Mutations in a minibinder designed against SecB

The target is the preprotein translocase subunit SecB from Eubacteriaceae, possibly a single domain of it. The site consists of an exposed β-strand, the loop after it and a neighbouring helix. All structures and binding effects described here are computed, and none has been measured.

Target sequence: MSDQIKPLDNFFLLNYSIVKFDFSSDFAEYKAEDPEITRKFNVNNEIVDVSKKEDGFYATIIVNMNLSIQSDHQNLFLNSSIIGSFYSDQMEQEEFEHTFKTFGCSSLYELLKSTTHNFLSQAVPGDRIILPFIKFQE

Starting binder, 86 residues: MKSKLKIRLPLSKLAKFRFKNLKGRAKEFFSKYPKFKKSFSFAIAFLSFAFKMAKQNGFTPKIRIDISLSDGKLIIKFSLDAQPQK

Here is the predicted structure of the unmutated complex.
Amino acid sequence: MSDQIKPLDNFFLLNYSIVKFDFSSDFAEYKAEDPEITRKFNVNNEIVDVSKKEDGFYATIIVNMNLSIQSDHQNLFLNSSIIGSFYSDQMEQEEFEHTFKTFGCSSLYELLKSTTHNFLSQAVPGDRIILPFIKFQE
Amino acid sequence: MKSKLKIRLPLSKLAKFRFKNLKGRAKEFFSKYPKFKKSFSFAIAFLSFAFKMAKQNGFTPKIRIDISLSDGKLIIKFSLDAQPQK
Repeated sequence: MSDQIKPLDNFFLLNYSIVKFDFSSDFAEYKAEDPEITRKFNVNNEIVDVSKKEDGFYATIIVNMNLSIQSDHQNLFLNSSIIGSFYSDQMEQEEFEHTFKTFGCSSLYELLKSTTHNFLSQAVPGDRIILPFIKFQE
Repeated sequence: MKSKLKIRLPLSKLAKFRFKNLKGRAKEFFSKYPKFKKSFSFAIAFLSFAFKMAKQNGFTPKIRIDISLSDGKLIIKFSLDAQPQK
């Protein structure tokens, strides 16, 4: 018996956009092992809208990401946001809300993270800046 | 002296106007940081892509690039901000 990998048929990302991308840098070389660097990273989300329509449930969410890398010799700030919309016609309201708050938010964060990694790899000299996984709960 | 040079340009006009006025200083800076020329071009391409995507999805994006020199330190800010269209 073999299991097939299939697309989900009960939860969809309809669209997404980066709607904030504020990057500020003095372009100092980043050294990942430097003990004098203070690193701050914050991720949060905002539920813009949740609605039930005749054809199913819709939700629109913003995921915000804030990165700060600072020392006497380095100042780098990145504040960015991604908005996305989700849809399901095969879930109850409680299941849909749980799914977009966890899987939906995580998916948007990973999209923003991938974009951020690509940008920082080109814009920041020195070592790579790698962002962590984030577990969205509730 | 604590002067702050700030250059605020629409993306399409950045290189034409401000580069001409800062020609010698810009060339000197880019000779010290040749990697920065490539990073600047990539940042513009990235922001242009994000601008187009936001616009296609009904947002009203705005791109801003600020270049400042403070106490001999060059700071560059790349900014995209979008608002939803009704």

Initially, the binder's third strand and the following loop pair with target V19 to S25, while its second helix lies against target F21, F27, T115, F119 and Q122. Each variant is made from the incumbent, the best design so far, and compared with it.

The first variant combines A43→D, F46→H and S79→D. In the binder helix, A43 touches target F119 and F46 touches target F21, T115 and F119; strand residue S79 hydrogen-bonds to target D22. The predicted interaction suffers greatly, and no reliable complex emerges. Polar groups in an aromatic patch and an acid facing another acid are both plausible causes, but they cannot be separated.

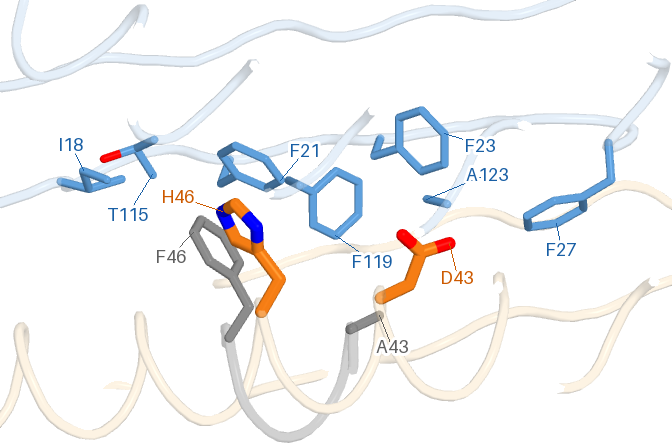
F46→H and A43→D laid onto the earlier pose near target F21, F23 and F119, with old side chains gray, new ones orange and target residues blue. Each close-up shows one of several predicted models, with close polar atoms joined by dashes; some don't hold up in repeat predictions, and the text doesn't count them.

Next come F42→P, A43→L and F59→M. Helix residue F42 contacts target N118, F119 and Q122, A43 contacts target F119, and loop residue F59 covers target S17, V19 and I83. Predicted affinity for the target worsens. P42 keeps only target Q122 and M59 only target V19, while L43 still meets target F119. Proline may disturb the helix, though no single mutation can be blamed.

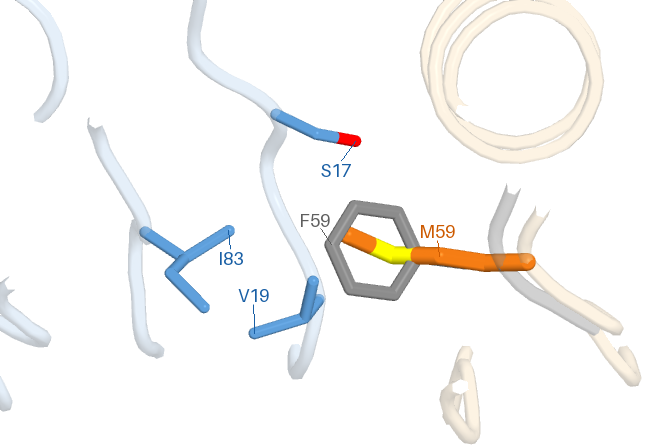
F59→M beside target S17, V19 and I83.

F59→Q alone replaces the ring over target S17, V19 and I83 with a polar amide. The variant's modelled grip is about as tight as before, and the incumbent stays. Q59 retains only target V19, and binder N57 loses its hydrogen bond to the backbone of target Y16. The ring's wider coverage apparently adds little.

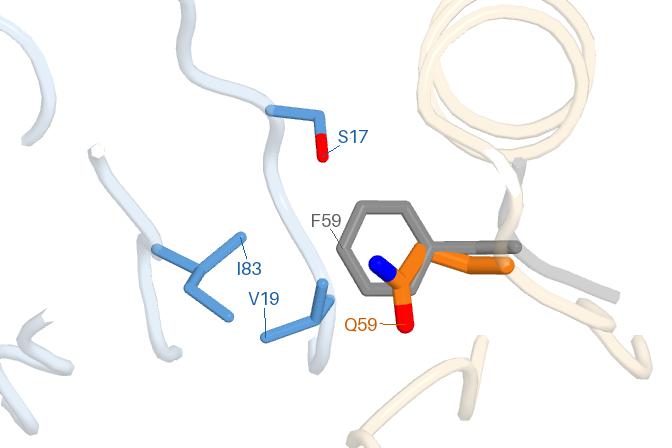
F59→Q beside target S17, V19 and I83.

L47→Q alters a helix residue that only grazes target F21. With this mutation, affinity will probably decrease. Q47 is similarly peripheral, and binder N57 trades its hydrogen bond to target S17 for simple contact. Leucine may better suit the hydrophobic surroundings or support the binder's fold.

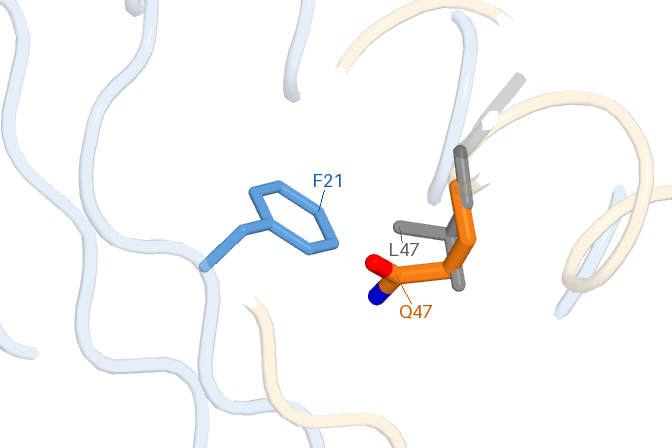
L47→Q near target F21.

A82→F enlarges the loop residue just past the third strand, which touches target V19 and shares a backbone hydrogen bond with it. The computed interaction suffers severely. The variant finds no dependable binding position, suggesting that a ring does not fit where the backbones meet.

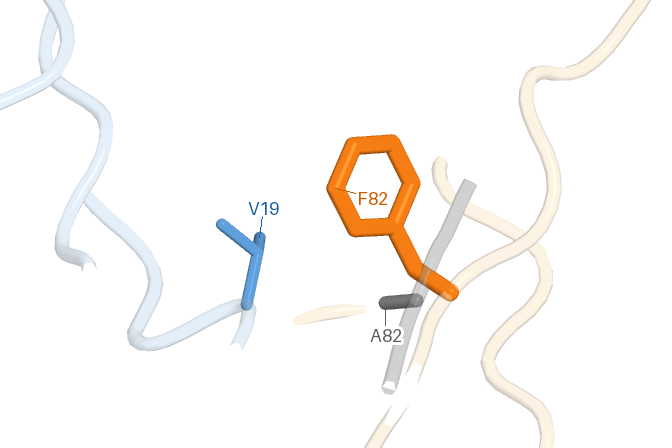
A82→F beside target V19.

I76→G removes a strand side chain that rests against target F27, at a position whose backbone bonds to target S25. Predicted affinity improves, and this variant becomes the incumbent. G76 keeps the backbone bond and gives up the ring contact. Glycine is usually a poor strand former, but here it may relieve crowding or let the strand bend toward the target.

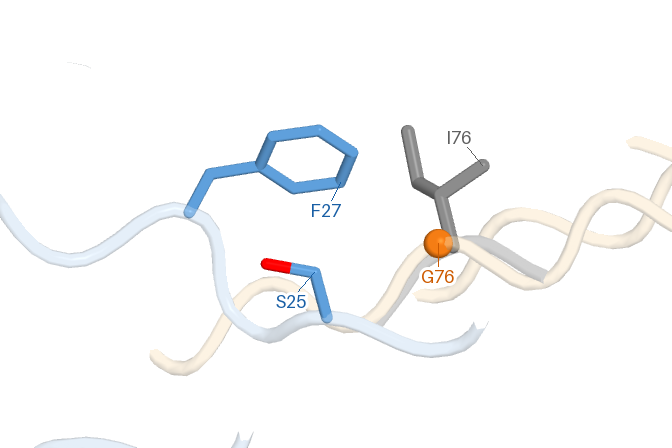
I76→G beside target S25 and F27.

K38→R, A54→L and K77→H are made together. In the helix, K38 skims target Q122 and A54 skims target S17 and I18; strand residue K77 lies against target S24. The modelled grip is tighter than before, and all three mutations carry forward. R38 has no lasting target contact, L54 reaches target V19, and H77 hydrogen-bonds to target S24. Binder S39 also moves its hydrogen bond from the backbone of target Q122 to that of A123. The added packing and polar pairing may both help, but neither is isolated.

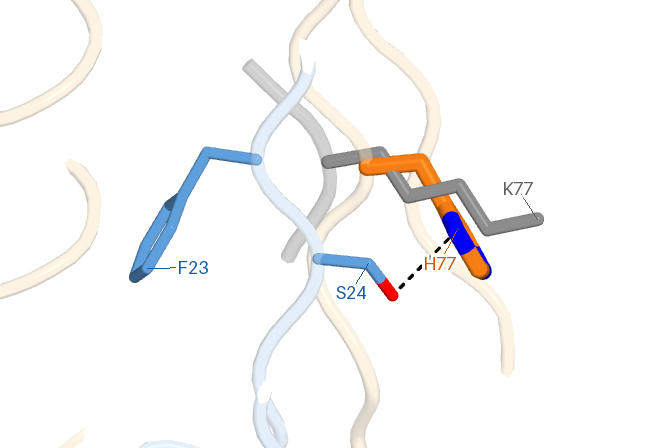
K77→H beside target F23 and S24.

A82→I puts a branched side chain in place of the alanine that touches and backbone-bonds to target V19. Affinity is expected to fall sharply. I82 preserves both interactions, yet binder F42, F59 and F78 lose contact with target A123, S17 and F23, respectively. As with phenylalanine, extra bulk here probably keeps the binder from seating closely.

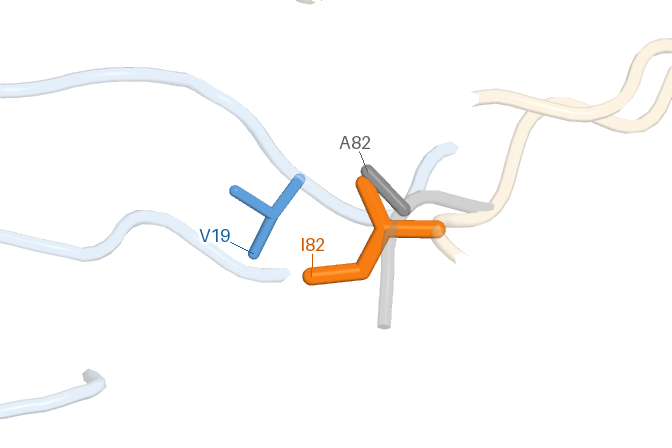
A82→I beside target V19.

L80→K introduces a charge in the third strand, where the incumbent's leucine forms a backbone hydrogen bond with target F21. The predicted interaction suffers greatly, with no trustworthy pose for the complex. The leucine touched target I18 and V19 in the starting design, so lysine would probably bury a charge in largely nonpolar surroundings.

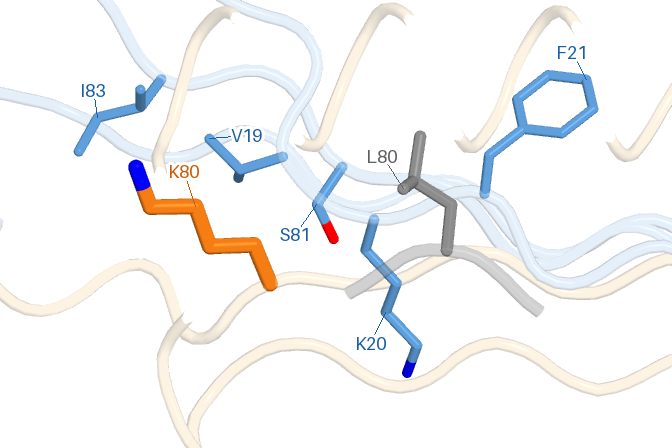
L80→K laid onto the earlier pose near target V19, K20, F21 and I83.

F42→A removes the helix ring that now lies against target F119, Q122 and A123. Computed affinity worsens. A42 still meets target Q122 and A123 but cannot reach F119, and other contacts lapse, including the bond from binder S79 to target D22. Like the earlier proline variant, this one lacks aromatic packing that seems to steady the two helices against each other.

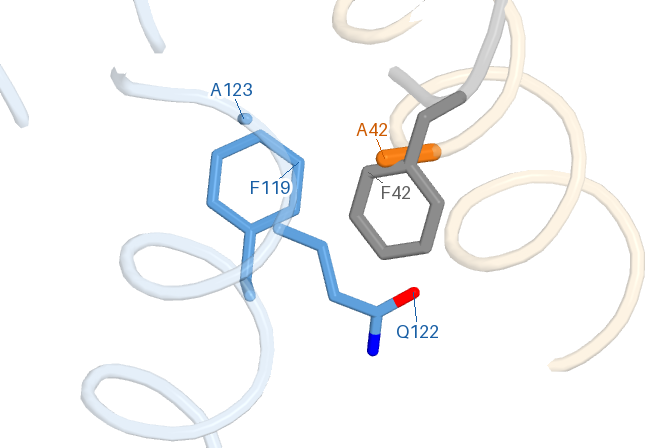
F42→A beside target F119, Q122 and A123.

L54→R exchanges the helix leucine touching target V19 for a long, charged residue. The predicted grip is looser than before. R54 makes no persistent target contact and the binder shifts, bringing its R38 to target F27, Q122 and P125 while its F36 and A43 leave target F27 and F119. Arginine probably suits the valine surface poorly, although this does not show that leucine beats the original alanine.

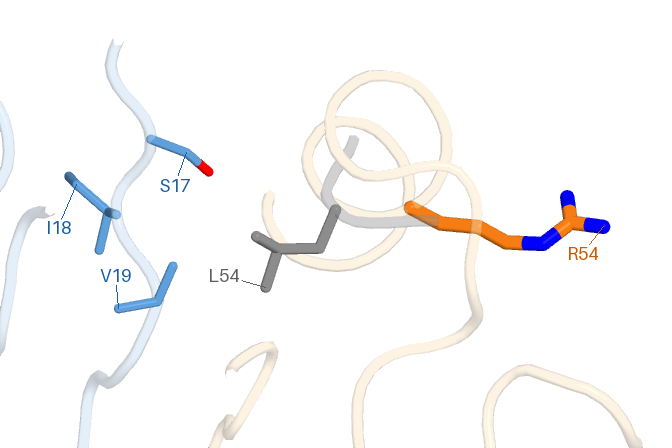
L54→R near target S17, I18 and V19.

Another variant combines F46→Y, I75→V and L80→F. Helix residue F46 contacts target F21, T115 and F119; in the strand, I75 brushes target S24 to D26 and L80 backbone-bonds to target F21. With these mutations, affinity will probably drop steeply. V75 remains marginal and F80 spreads across target I18 to F21, but Y46 and binder A43 both lose target F119. The larger residue at 80 or the new hydroxyl at 46 may displace the helix; their effects are not separable.

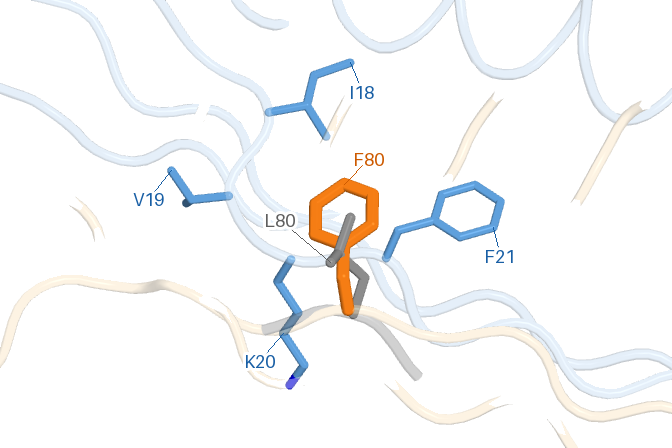
L80→F beside target I18, V19, K20 and F21.

Y33→S changes a binder loop residue with no regular target contact. The modelled interaction benefits, making this the new incumbent. S33 also stays clear of the target, while nearby binder F36 gains contact with target D26. The contacts do not really explain the gain, which may come indirectly from the loop's shape.

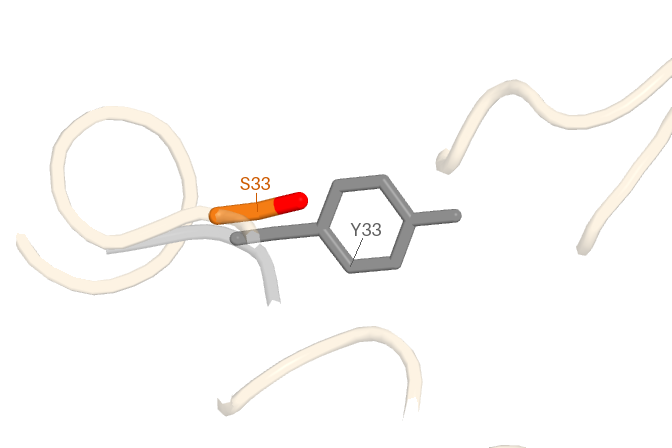
Y33→S, with no target residue close enough to be drawn.

L80→I substitutes an isomer for the leucine that backbone-bonds to target F21. Predicted affinity worsens. I80 keeps the bond and adds contact with that residue, but binder L47 loses target F21 and binder H77 loses its hydrogen bond to target S24. Alongside the lysine and phenylalanine variants, this suggests that position 80 depends on shape as well as hydrophobicity.

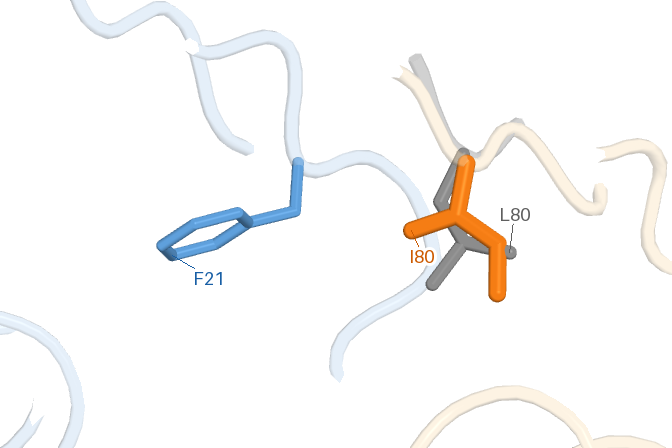
L80→I beside target F21.

G76→I restores the original side chain where glycine backbone-bonds to target S25. The computed grip is far looser than before. I76 keeps the bond and regains target F27, but binder F40 loses that ring, and binder F36 and F42 lose target D26 and A123. In agreement with the forward mutation, isoleucine appears to obstruct the helix's approach to the target loop.

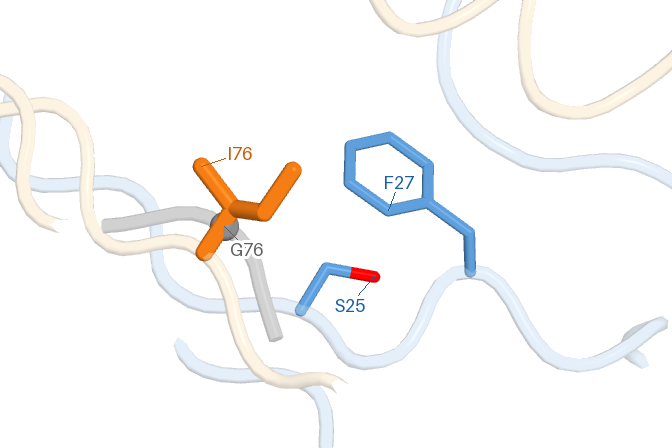
G76→I beside target S25 and F27.

A43→S adds a hydroxyl to the helix residue touching target F119. Affinity will probably stay about the same, and the incumbent is retained. S43 keeps the contact, so a small, uncharged polar group seems tolerable here. The larger aspartate and leucine were tried only in combinations.

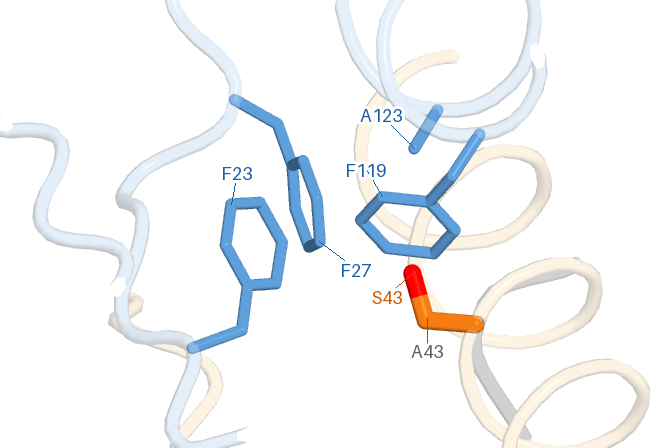
A43→S near target F23, F27, F119 and A123.

The best design overall is the Y33→S variant, which also carries K38→R, A54→L, I76→G and K77→H. Its predicted binding is far better than that of the starting design, and its interface is modelled with confidence.

Final binder: MKSKLKIRLPLSKLAKFRFKNLKGRAKEFFSKSPKFKRSFSFAIAFLSFAFKMLKQNGFTPKIRIDISLSDGKLIGHFSLDAQPQK

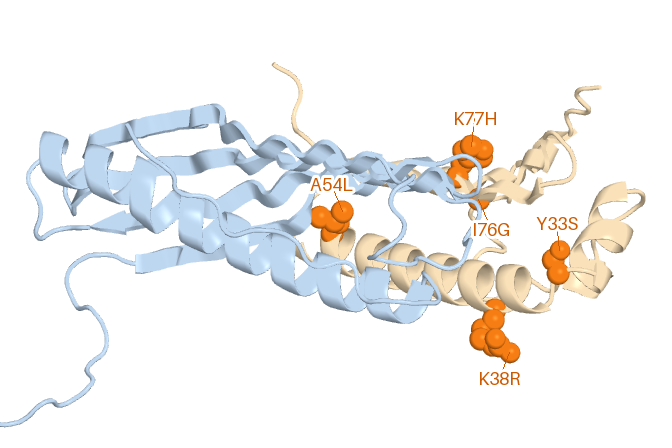
The final complex, with the target pale blue, the binder pale orange and side chains that differ from the start as orange spheres.

The predictions favor a binder that extends the target's sheet, with backbone hydrogen bonds from binder positions 76, 78, 80 and 82 to target S25, F23, F21 and V19. They prefer glycine to isoleucine at 76, leucine at 80 and a residue as small as alanine at 82. In the best model, binder F78 meets target F23 and F27, while polar binder residues K73, H77 and S79 pair with target D26, S24 and D22, though their individual contributions are untested.

On the helix, the predictions favor a mostly nonpolar face: binder F42 and F46 against target F119, alanine or serine at 43, and leucines at 47 and 54, with binder F36 and F40 covering target F27. Position 59 tolerates glutamine, and serine is preferred to tyrosine at 33. They disfavor bulk at 76 or 82, positive charge at 54 or 80, glutamine at 47 and loss of the ring at 42. A new local contact is not predicted to help when it unseats the rest of the interface.